# Minibinder design against FlgN

The target is the flagellar biosynthesis protein FlgN from Desulfobulbus.

Target sequence: MDNALIEQSLTQYRRIAEMYGQIEQALQNRQMDTLASLCADMNILQEEIKGNDAAMLDLLRQSPALKKDERMRELVALMDKIRGQNNRLTVQLKNIMAVQRSELQKLQQGSTVLQGYRPASDHTGKRISVSN

Starting binder sequence: SKVQEAFKDLLEALEEAFEKDEDLDYQPYIDRVLEAAEEEGVDIDEVEEIIGKHINYHIDPRLMRNLKREDRQLKIVIAEVLDIPLSALN

The predicted pose of the binder on its target:
Amino acid sequence: MDNALIEQSLTQYRRIAEMYGQIEQALQNRQMDTLASLCADMNILQEEIKGNDAAMLDLLRQSPALKKDERMRELVALMDKIRGQNNRLTVQLKNIMAVQRSELQKLQQGSTVLQGYRPASDHTGKRISVSN
Amino acid sequence: SKVQEAFKDLLEALEEAFEKDEDLDYQPYIDRVLEAAEEEGVDIDEVEEIIGKHINYHIDPRLMRNLKREDRQLKIVIAEVLDIPLSALN
């Protein structure tokens, strides 16, 4: 019973750590279709884990001695690793957004097309109406 | 111009997403820029090409939200196992 919940938690979080590795790789390699697929799969796995976490937390509150189990130490170490992966991904995403913001600002400042500027001589319409 | 206004809206949305640590879904904002360009007689193909060079990397807008949610869940479990308050974890 308690062995099954702890072992399932370890299995699920090992899958999470593996998927975070794949997500990090896909992000670094700009593989956006792969990234989208992995994010969808991660969301499904996270919902499964939420149920097992709730059951395990209830068990730990009823039987606090289980917090000293060696497998619980392994689980915490794994979760710390996952938090590290999570933080690195968060930083990478913020950097991508910052680069995107900078590029779009430069584009706005440097492009007459995006500024909406159309000199009157840009008729094609000079083209038509200006020939007055 | 309407093109300038639409592009400014994109930049403001990106700034807001950045401040909230959220990804942005660029497509609605790109669509508005292209619509404005069409209305003003600006070369739509040129606008789309220029923007596309800088925004072809669409990140799923749910990724940042999922990262935040997972980190919160991890903190809850870790705090319980270690007998510390949740506030002790960043």

All structures and binding effects described here are predicted by computation, not measured.

## Step 1: Q4T, F18L, D21Q, D43W

In the binder, Q4 hydrogen-bonds to the backbone of target Q115, F18 lies against target K94, M97 and A98, D21 forms a salt bridge with target K94, and D43 grazes target R118. Predicted binding is unchanged, so the starting design remains the incumbent, the best so far. The binder shifts and L18 meets target Q100, while the other new residues make only marginal contact. Gains elsewhere may offset the losses.

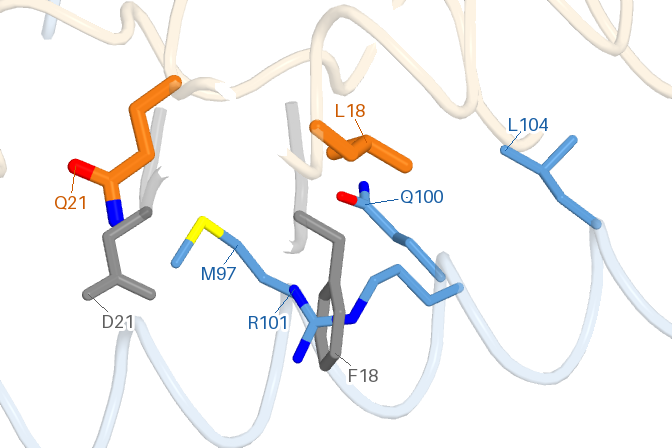
F18L and D21Q near target M97, Q100, R101 and L104, with the old binder overlaid on the new pose (old side chains gray, new orange, target residues blue). Each close-up shows one of several predicted models, with close polar atoms joined by dashes; the text counts only contacts that most of the models share.

## Step 2: S1F, V3N, Q4H, L89S

Binder V3 and Q4 contact target L114 and Q115, respectively; S1 and L89 are peripheral. The variant scores below the incumbent and is discarded. N3 only brushes target Q108 and the others find no steady partner, suggesting that the first helix loses some grip.

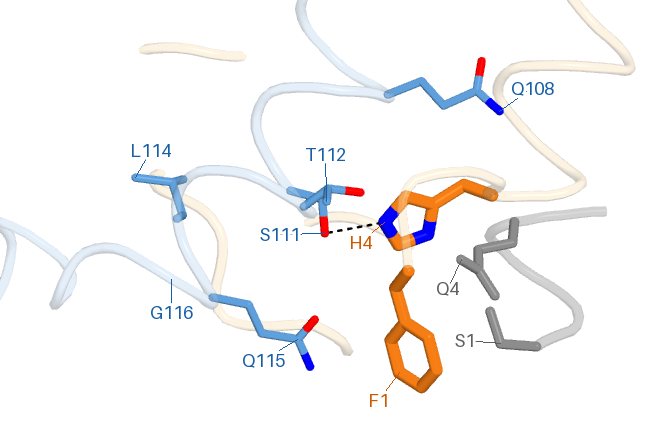
Q4H and S1F near target Q108, L114, Q115 and G116.

## Step 3: G41Q

The backbone of binder loop residue G41 hydrogen-bonds to target R118. Predicted binding is unchanged, and glycine stays. The pose shifts and Q41 has no lasting contact, so that bond appears dispensable.

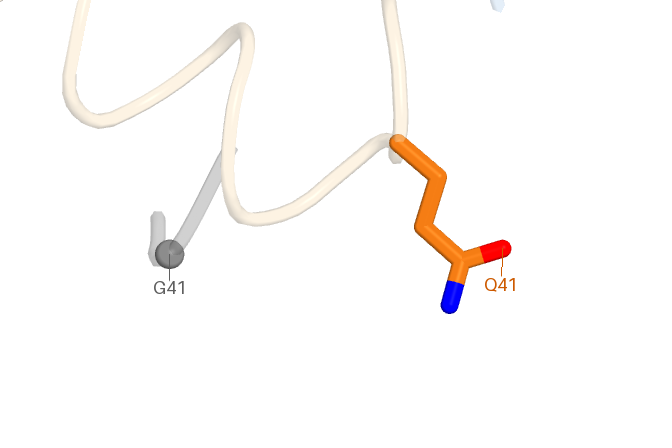
G41Q, with the old binder overlaid on the new pose and no target residue close enough to draw.

## Step 4: D60S

D60, in the binder's third helix, lies at the edge of contact with target A36 and C39. Serine improves predicted binding, giving a new incumbent. In a shifted pose, S60 rests against target M97 and hydrogen-bonds to Q100, while binder Y57 settles onto target Q100, R101 and L104. A small neutral side chain probably suits this largely nonpolar surface better than a carboxylate, which is costly to strip of water.

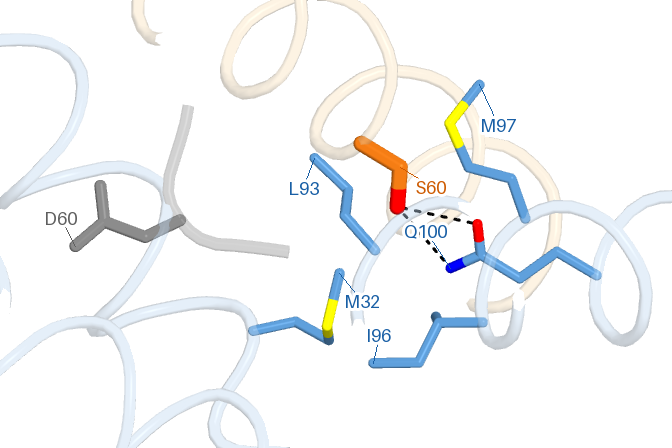
D60S near target M32, L93, I96, M97 and Q100, with the old binder overlaid on the new pose.

## Step 5: D21Q, L67A, E70R, L74S

Binder L67 sits against target Y20, N86 and L89, and L74 against target Y13, M79, I82 and R83. Binder E70 touches target Q46, and D21 skims target N43. Predicted binding is sharply reduced, and the set is rejected. R70 gains a salt bridge to target D53, but A67 and S74 retain only part of the leucines' contacts. Lost hydrophobic packing is the likeliest cause, although no change is isolated.

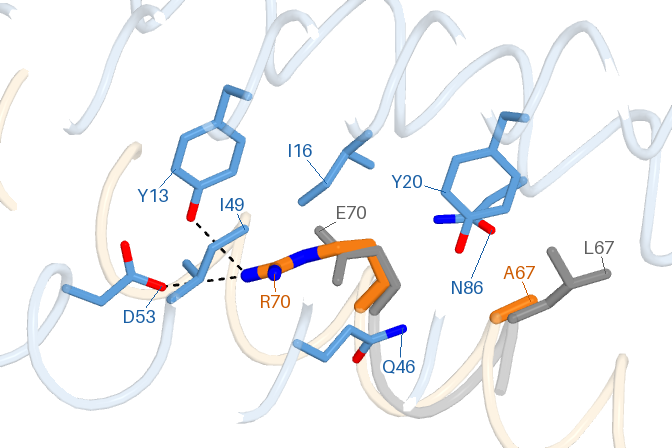
E70R and L67A near target Y13, I16, Y20, Q46, D53 and N86.

## Step 6: E40I, E46R, I59L, R69M

Binder E46 and R69 hydrogen-bond to target S111 and N43, respectively. Binder I59 contacts target M32, L35 and A36, while E40 has no steady partner. The combination ranks worse and is dropped. Both hydrogen bonds disappear and L59 misses target M32; any of these losses could contribute.

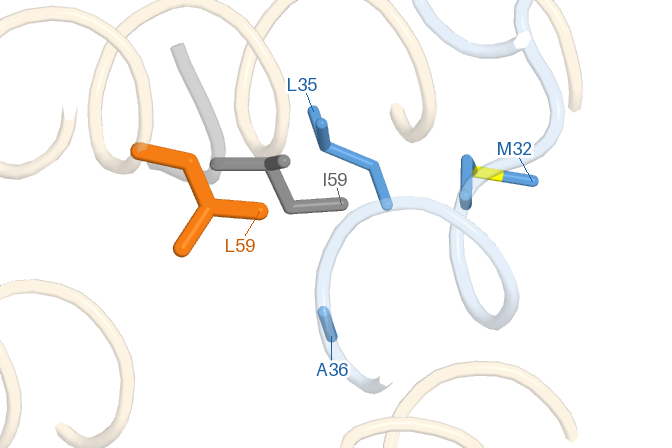
I59L near target M32, L35 and A36.

## Step 7: E70S, N90F

Binder E70 lies against target Q46, and the backbone of terminal N90 hydrogen-bonds to target R83. The pair scores level with the incumbent and is not adopted. S70 hydrogen-bonds to target Y20 and Q46, perhaps compensating for F90, which disengages.

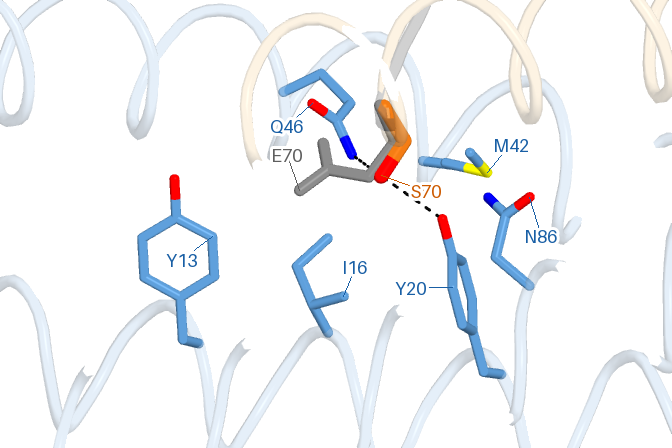
E70S near target Y13, I16, Y20, Q46 and N86.

## Step 8: Y57F, M64Q, L67I, D83E

Binder Y57 covers target Q100, R101 and L104; M64 contacts target T90, L93 and K94; L67 meets target Y20, N86 and L89; and D83 pairs with target K67. These changes are predicted to weaken binding and are not kept. F57 and E83 preserve their partners. The cost more plausibly comes from polar Q64, which hardly engages, or β-branched I67, which loses target Y20 and the backbone hydrogen bond to N86.

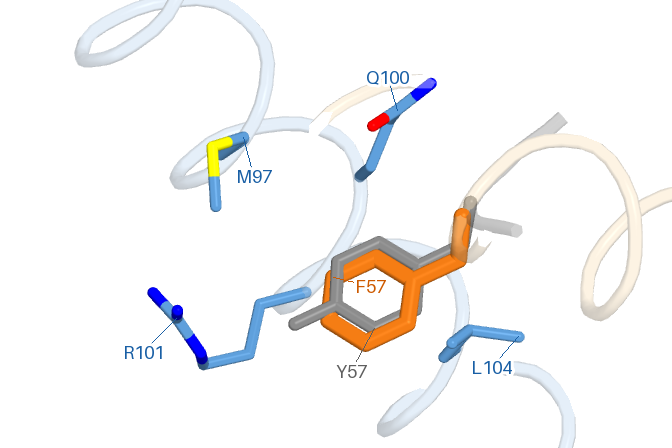
Y57F near target M97, Q100, R101 and L104.

## Step 9: E40D, H54Q, R69M, I78F

Binder H54 touches target L104, R69 hydrogen-bonds to target N43, and I78 contacts target M79; E40 is unengaged. Predicted binding is unchanged, and the incumbent stands. Q54 keeps its partner, M69 loses the hydrogen bond, and F78 spreads over target V76, M79, D80 and R83. There seems to be room for the ring, without net benefit in this combination.

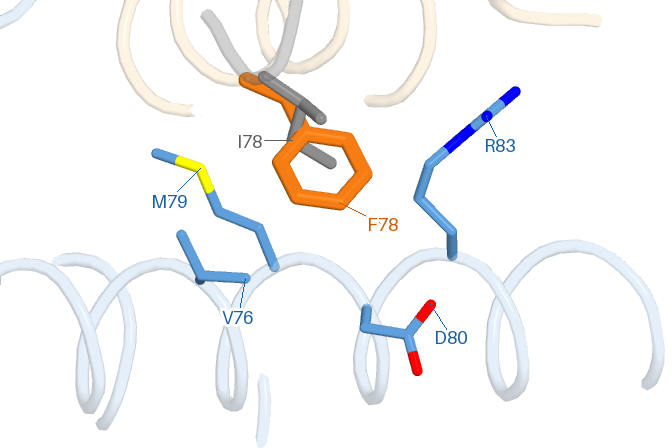
I78F near target V76, M79, D80 and R83.

## Step 10: I50R

Binder I50 nestles against target L107 and V113. With arginine, predicted binding is reduced, so isoleucine stays. R50 retains only target L107, and its charged tip is probably a poor match for this aliphatic patch.

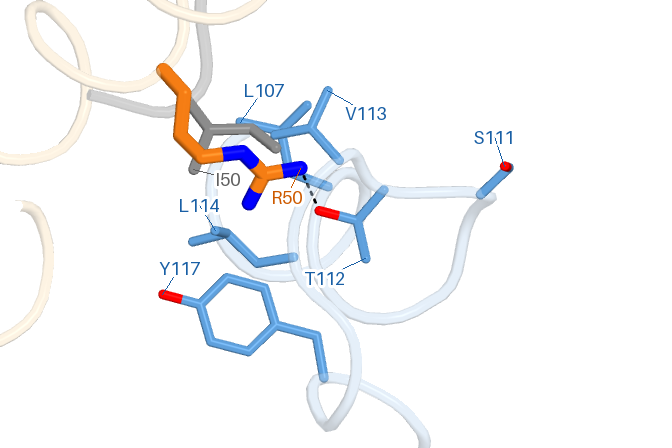
I50R near target L107, V113, L114 and Y117.

## Step 11: N66L, S87K

Binder N66 hydrogen-bonds to the backbone of target C39 and, through its own backbone, to target Q46. Binder S87 has no steady contact. The variant scores above the incumbent and replaces it. L66 keeps the backbone bond and lies against target C39, M42 and N43. Because K87 finds no partner, the added nonpolar packing is the likelier explanation, though neither change is tested alone.

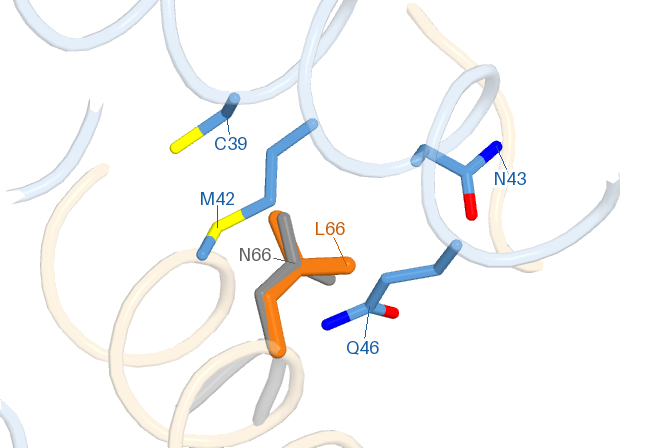
N66L near target C39, M42, N43 and Q46.

## Step 12: D71Y, L74I

Binder D71 forms a salt bridge with target R83, and L74 contacts target Y13, M79, I82 and R83. Predicted binding is unchanged, and neither change is retained. I74 keeps the same neighbors, while Y71 lies against target R83 and N86, possibly making up for the lost charge pair.

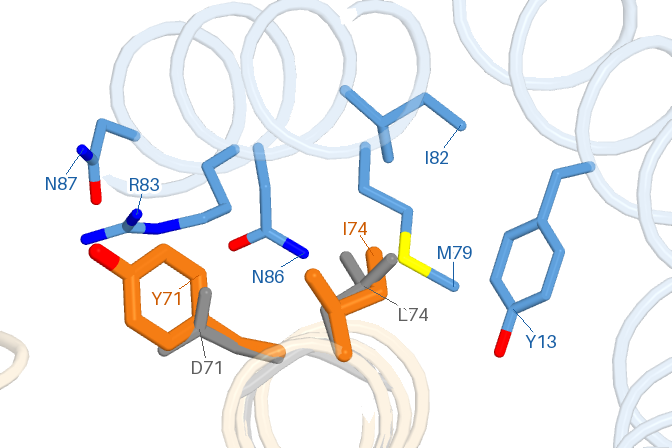
L74I and D71Y near target Y13, M79, I82, R83, N86 and N87.

## Step 13: K53F

Binder K53 pairs with target E103 and lies along L107. Phenylalanine ranks far worse and is rejected. The pose shifts, placing F53 against target I96, V99 and Q100, and binder N56 loses target M32. The lysine probably helps hold the helix in register through both its charge and its aliphatic stem.

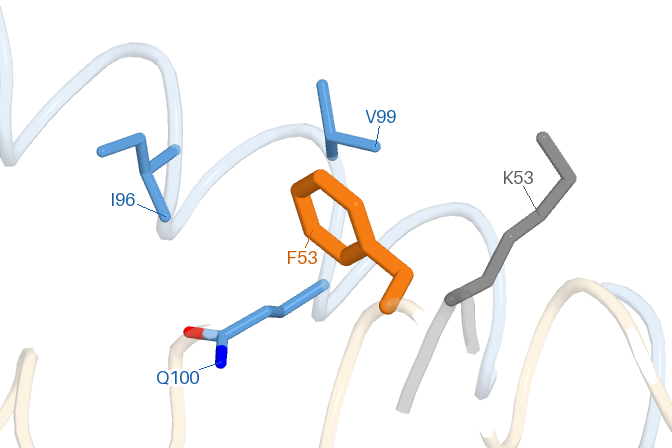
K53F near target I96, V99 and Q100, with the old binder overlaid on the new pose.

## Step 14: Q4F, D21L

Binder Q4 now hydrogen-bonds to the backbone of target V113, and D21 skims target N43. The pair is predicted to weaken binding and is discarded. F4 and L21 make only glancing contacts, so hydrophobic surface is likely added with little opportunity for burial.

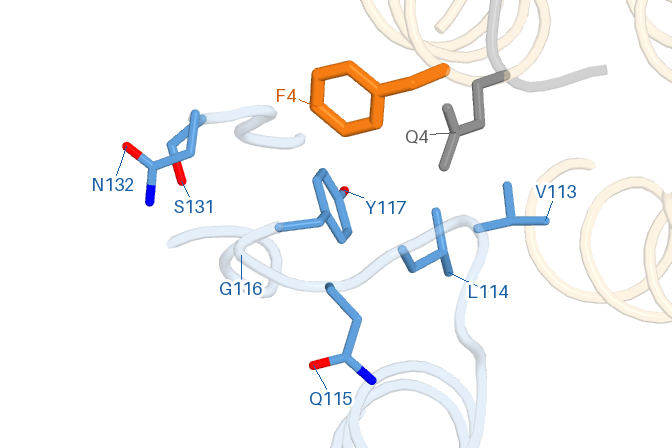
Q4F near target V113, L114, Q115 and Y117.

## Step 15: G41L, H54Y, R69S, V77W

Binder H54 touches target L104, R69 engages target N43 and Q46, and V77 contacts target D53, L57 and M79; G41 has no steady partner. The variant scores below the incumbent, which is kept. Y54 adds a hydrogen bond to target Q108, W77 reaches target Y13, M56, L60 and M72, and S69 disengages. Binder V81 loses target M72, so the tryptophan may crowd its neighbor, but the contacts do not settle the cause.

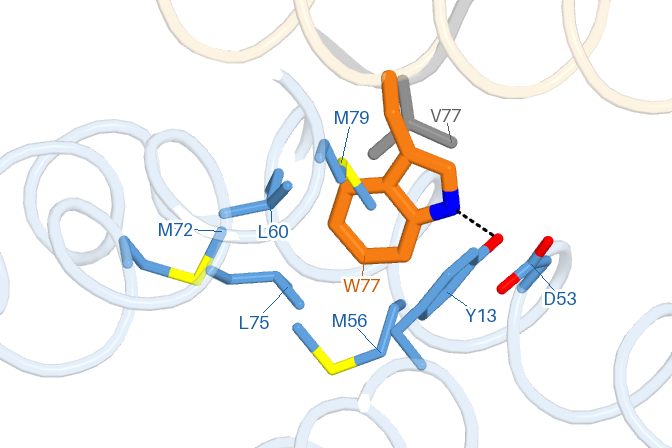
V77W near target Y13, D53, M56, L60, M72, L75 and M79.

## Step 16: E70K, Q73R, V81I, D83A

Binder E70 and Q73 hydrogen-bond to target Q46 and D53, respectively. Binder V81 contacts target M72 and V76, and D83 pairs with target K67. Predicted binding is reduced, and the set is dropped. R73 forms a salt bridge with target D53 and I81 packs more widely. These gains may be outweighed by the lost bonds at binder positions 70 and 83 and by looser contact at binder L66.

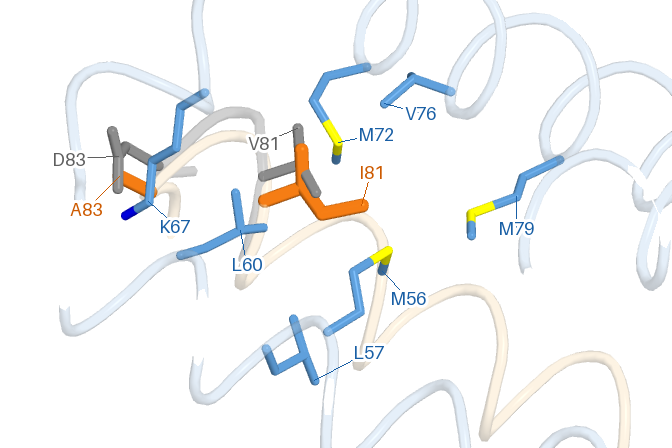
V81I and D83A near target M56, L60, K67, M72, V76 and M79.

## Step 17: Q4N, L11F, P61L, D71Y

Binder Q4 bonds to the backbone of target V113, L11 has no steady partner, P61 touches target M97, and D71 pairs with target R83. The variant ranks better and becomes the incumbent. F11 meets target Y117, L61 keeps target M97, and Y71 covers target R83, N86 and N87, while N4 loses the hydrogen bond. Aromatic packing may help, as may removing a proline from the helix. No change is isolated, and D71Y gave no net gain alongside L74I.

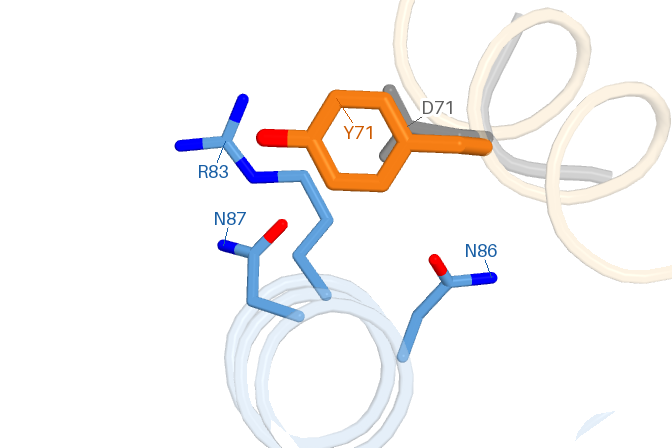
D71Y near target R83, N86 and N87.

## Final design

The best design carries Q4N, L11F, D60S, P61L, N66L, D71Y and S87K. It ranks far better than the start, and its interface is predicted with confidence.

Final binder sequence: SKVNEAFKDLFEALEEAFEKDEDLDYQPYIDRVLEAAEEEGVDIDEVEEIIGKHINYHISLRLMRLLKREYRQLKIVIAEVLDIPLKALN

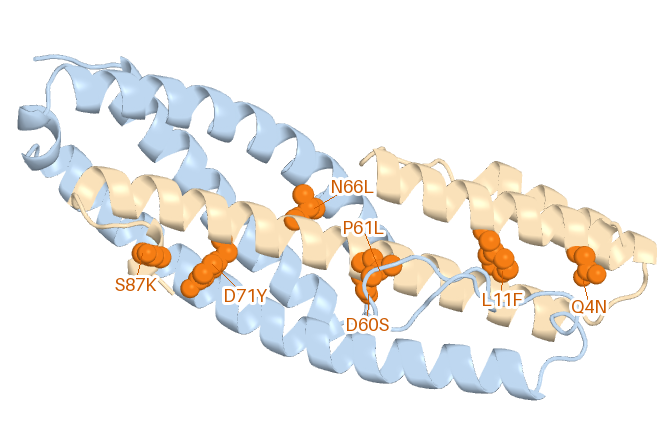
The final complex, with the target pale blue, the binder pale orange and side chains differing from the start as orange spheres.

## What the predictions favor

The binder's third helix carries most of the modelled interface. The predictions favor sizeable nonpolar side chains at binder positions 59, 63, 64, 66, 67 and 74, facing target residues that include Y13, Y20, L35, C39, L89 and L93. Compact valines at binder 77 and 81 continue this strip. The best-supported individual preferences, each from a single change, are isoleucine over arginine at 50, lysine over phenylalanine at 53, and serine over aspartate at 60.

Binder aromatics F11, Y57 and Y71 lie against target Y117, L104 and R83, respectively, although their separate contributions are unknown. At the far end, acidic binder residues E80 and D83 complement target R61 and K67.

Results from combined changes argue, less directly, against shrinking the central leucines, making position 64 polar, or placing hydrophobic residues where they barely reach the target. Extra contacts or a new salt bridge do not ensure better predicted binding when existing interactions are lost alongside them.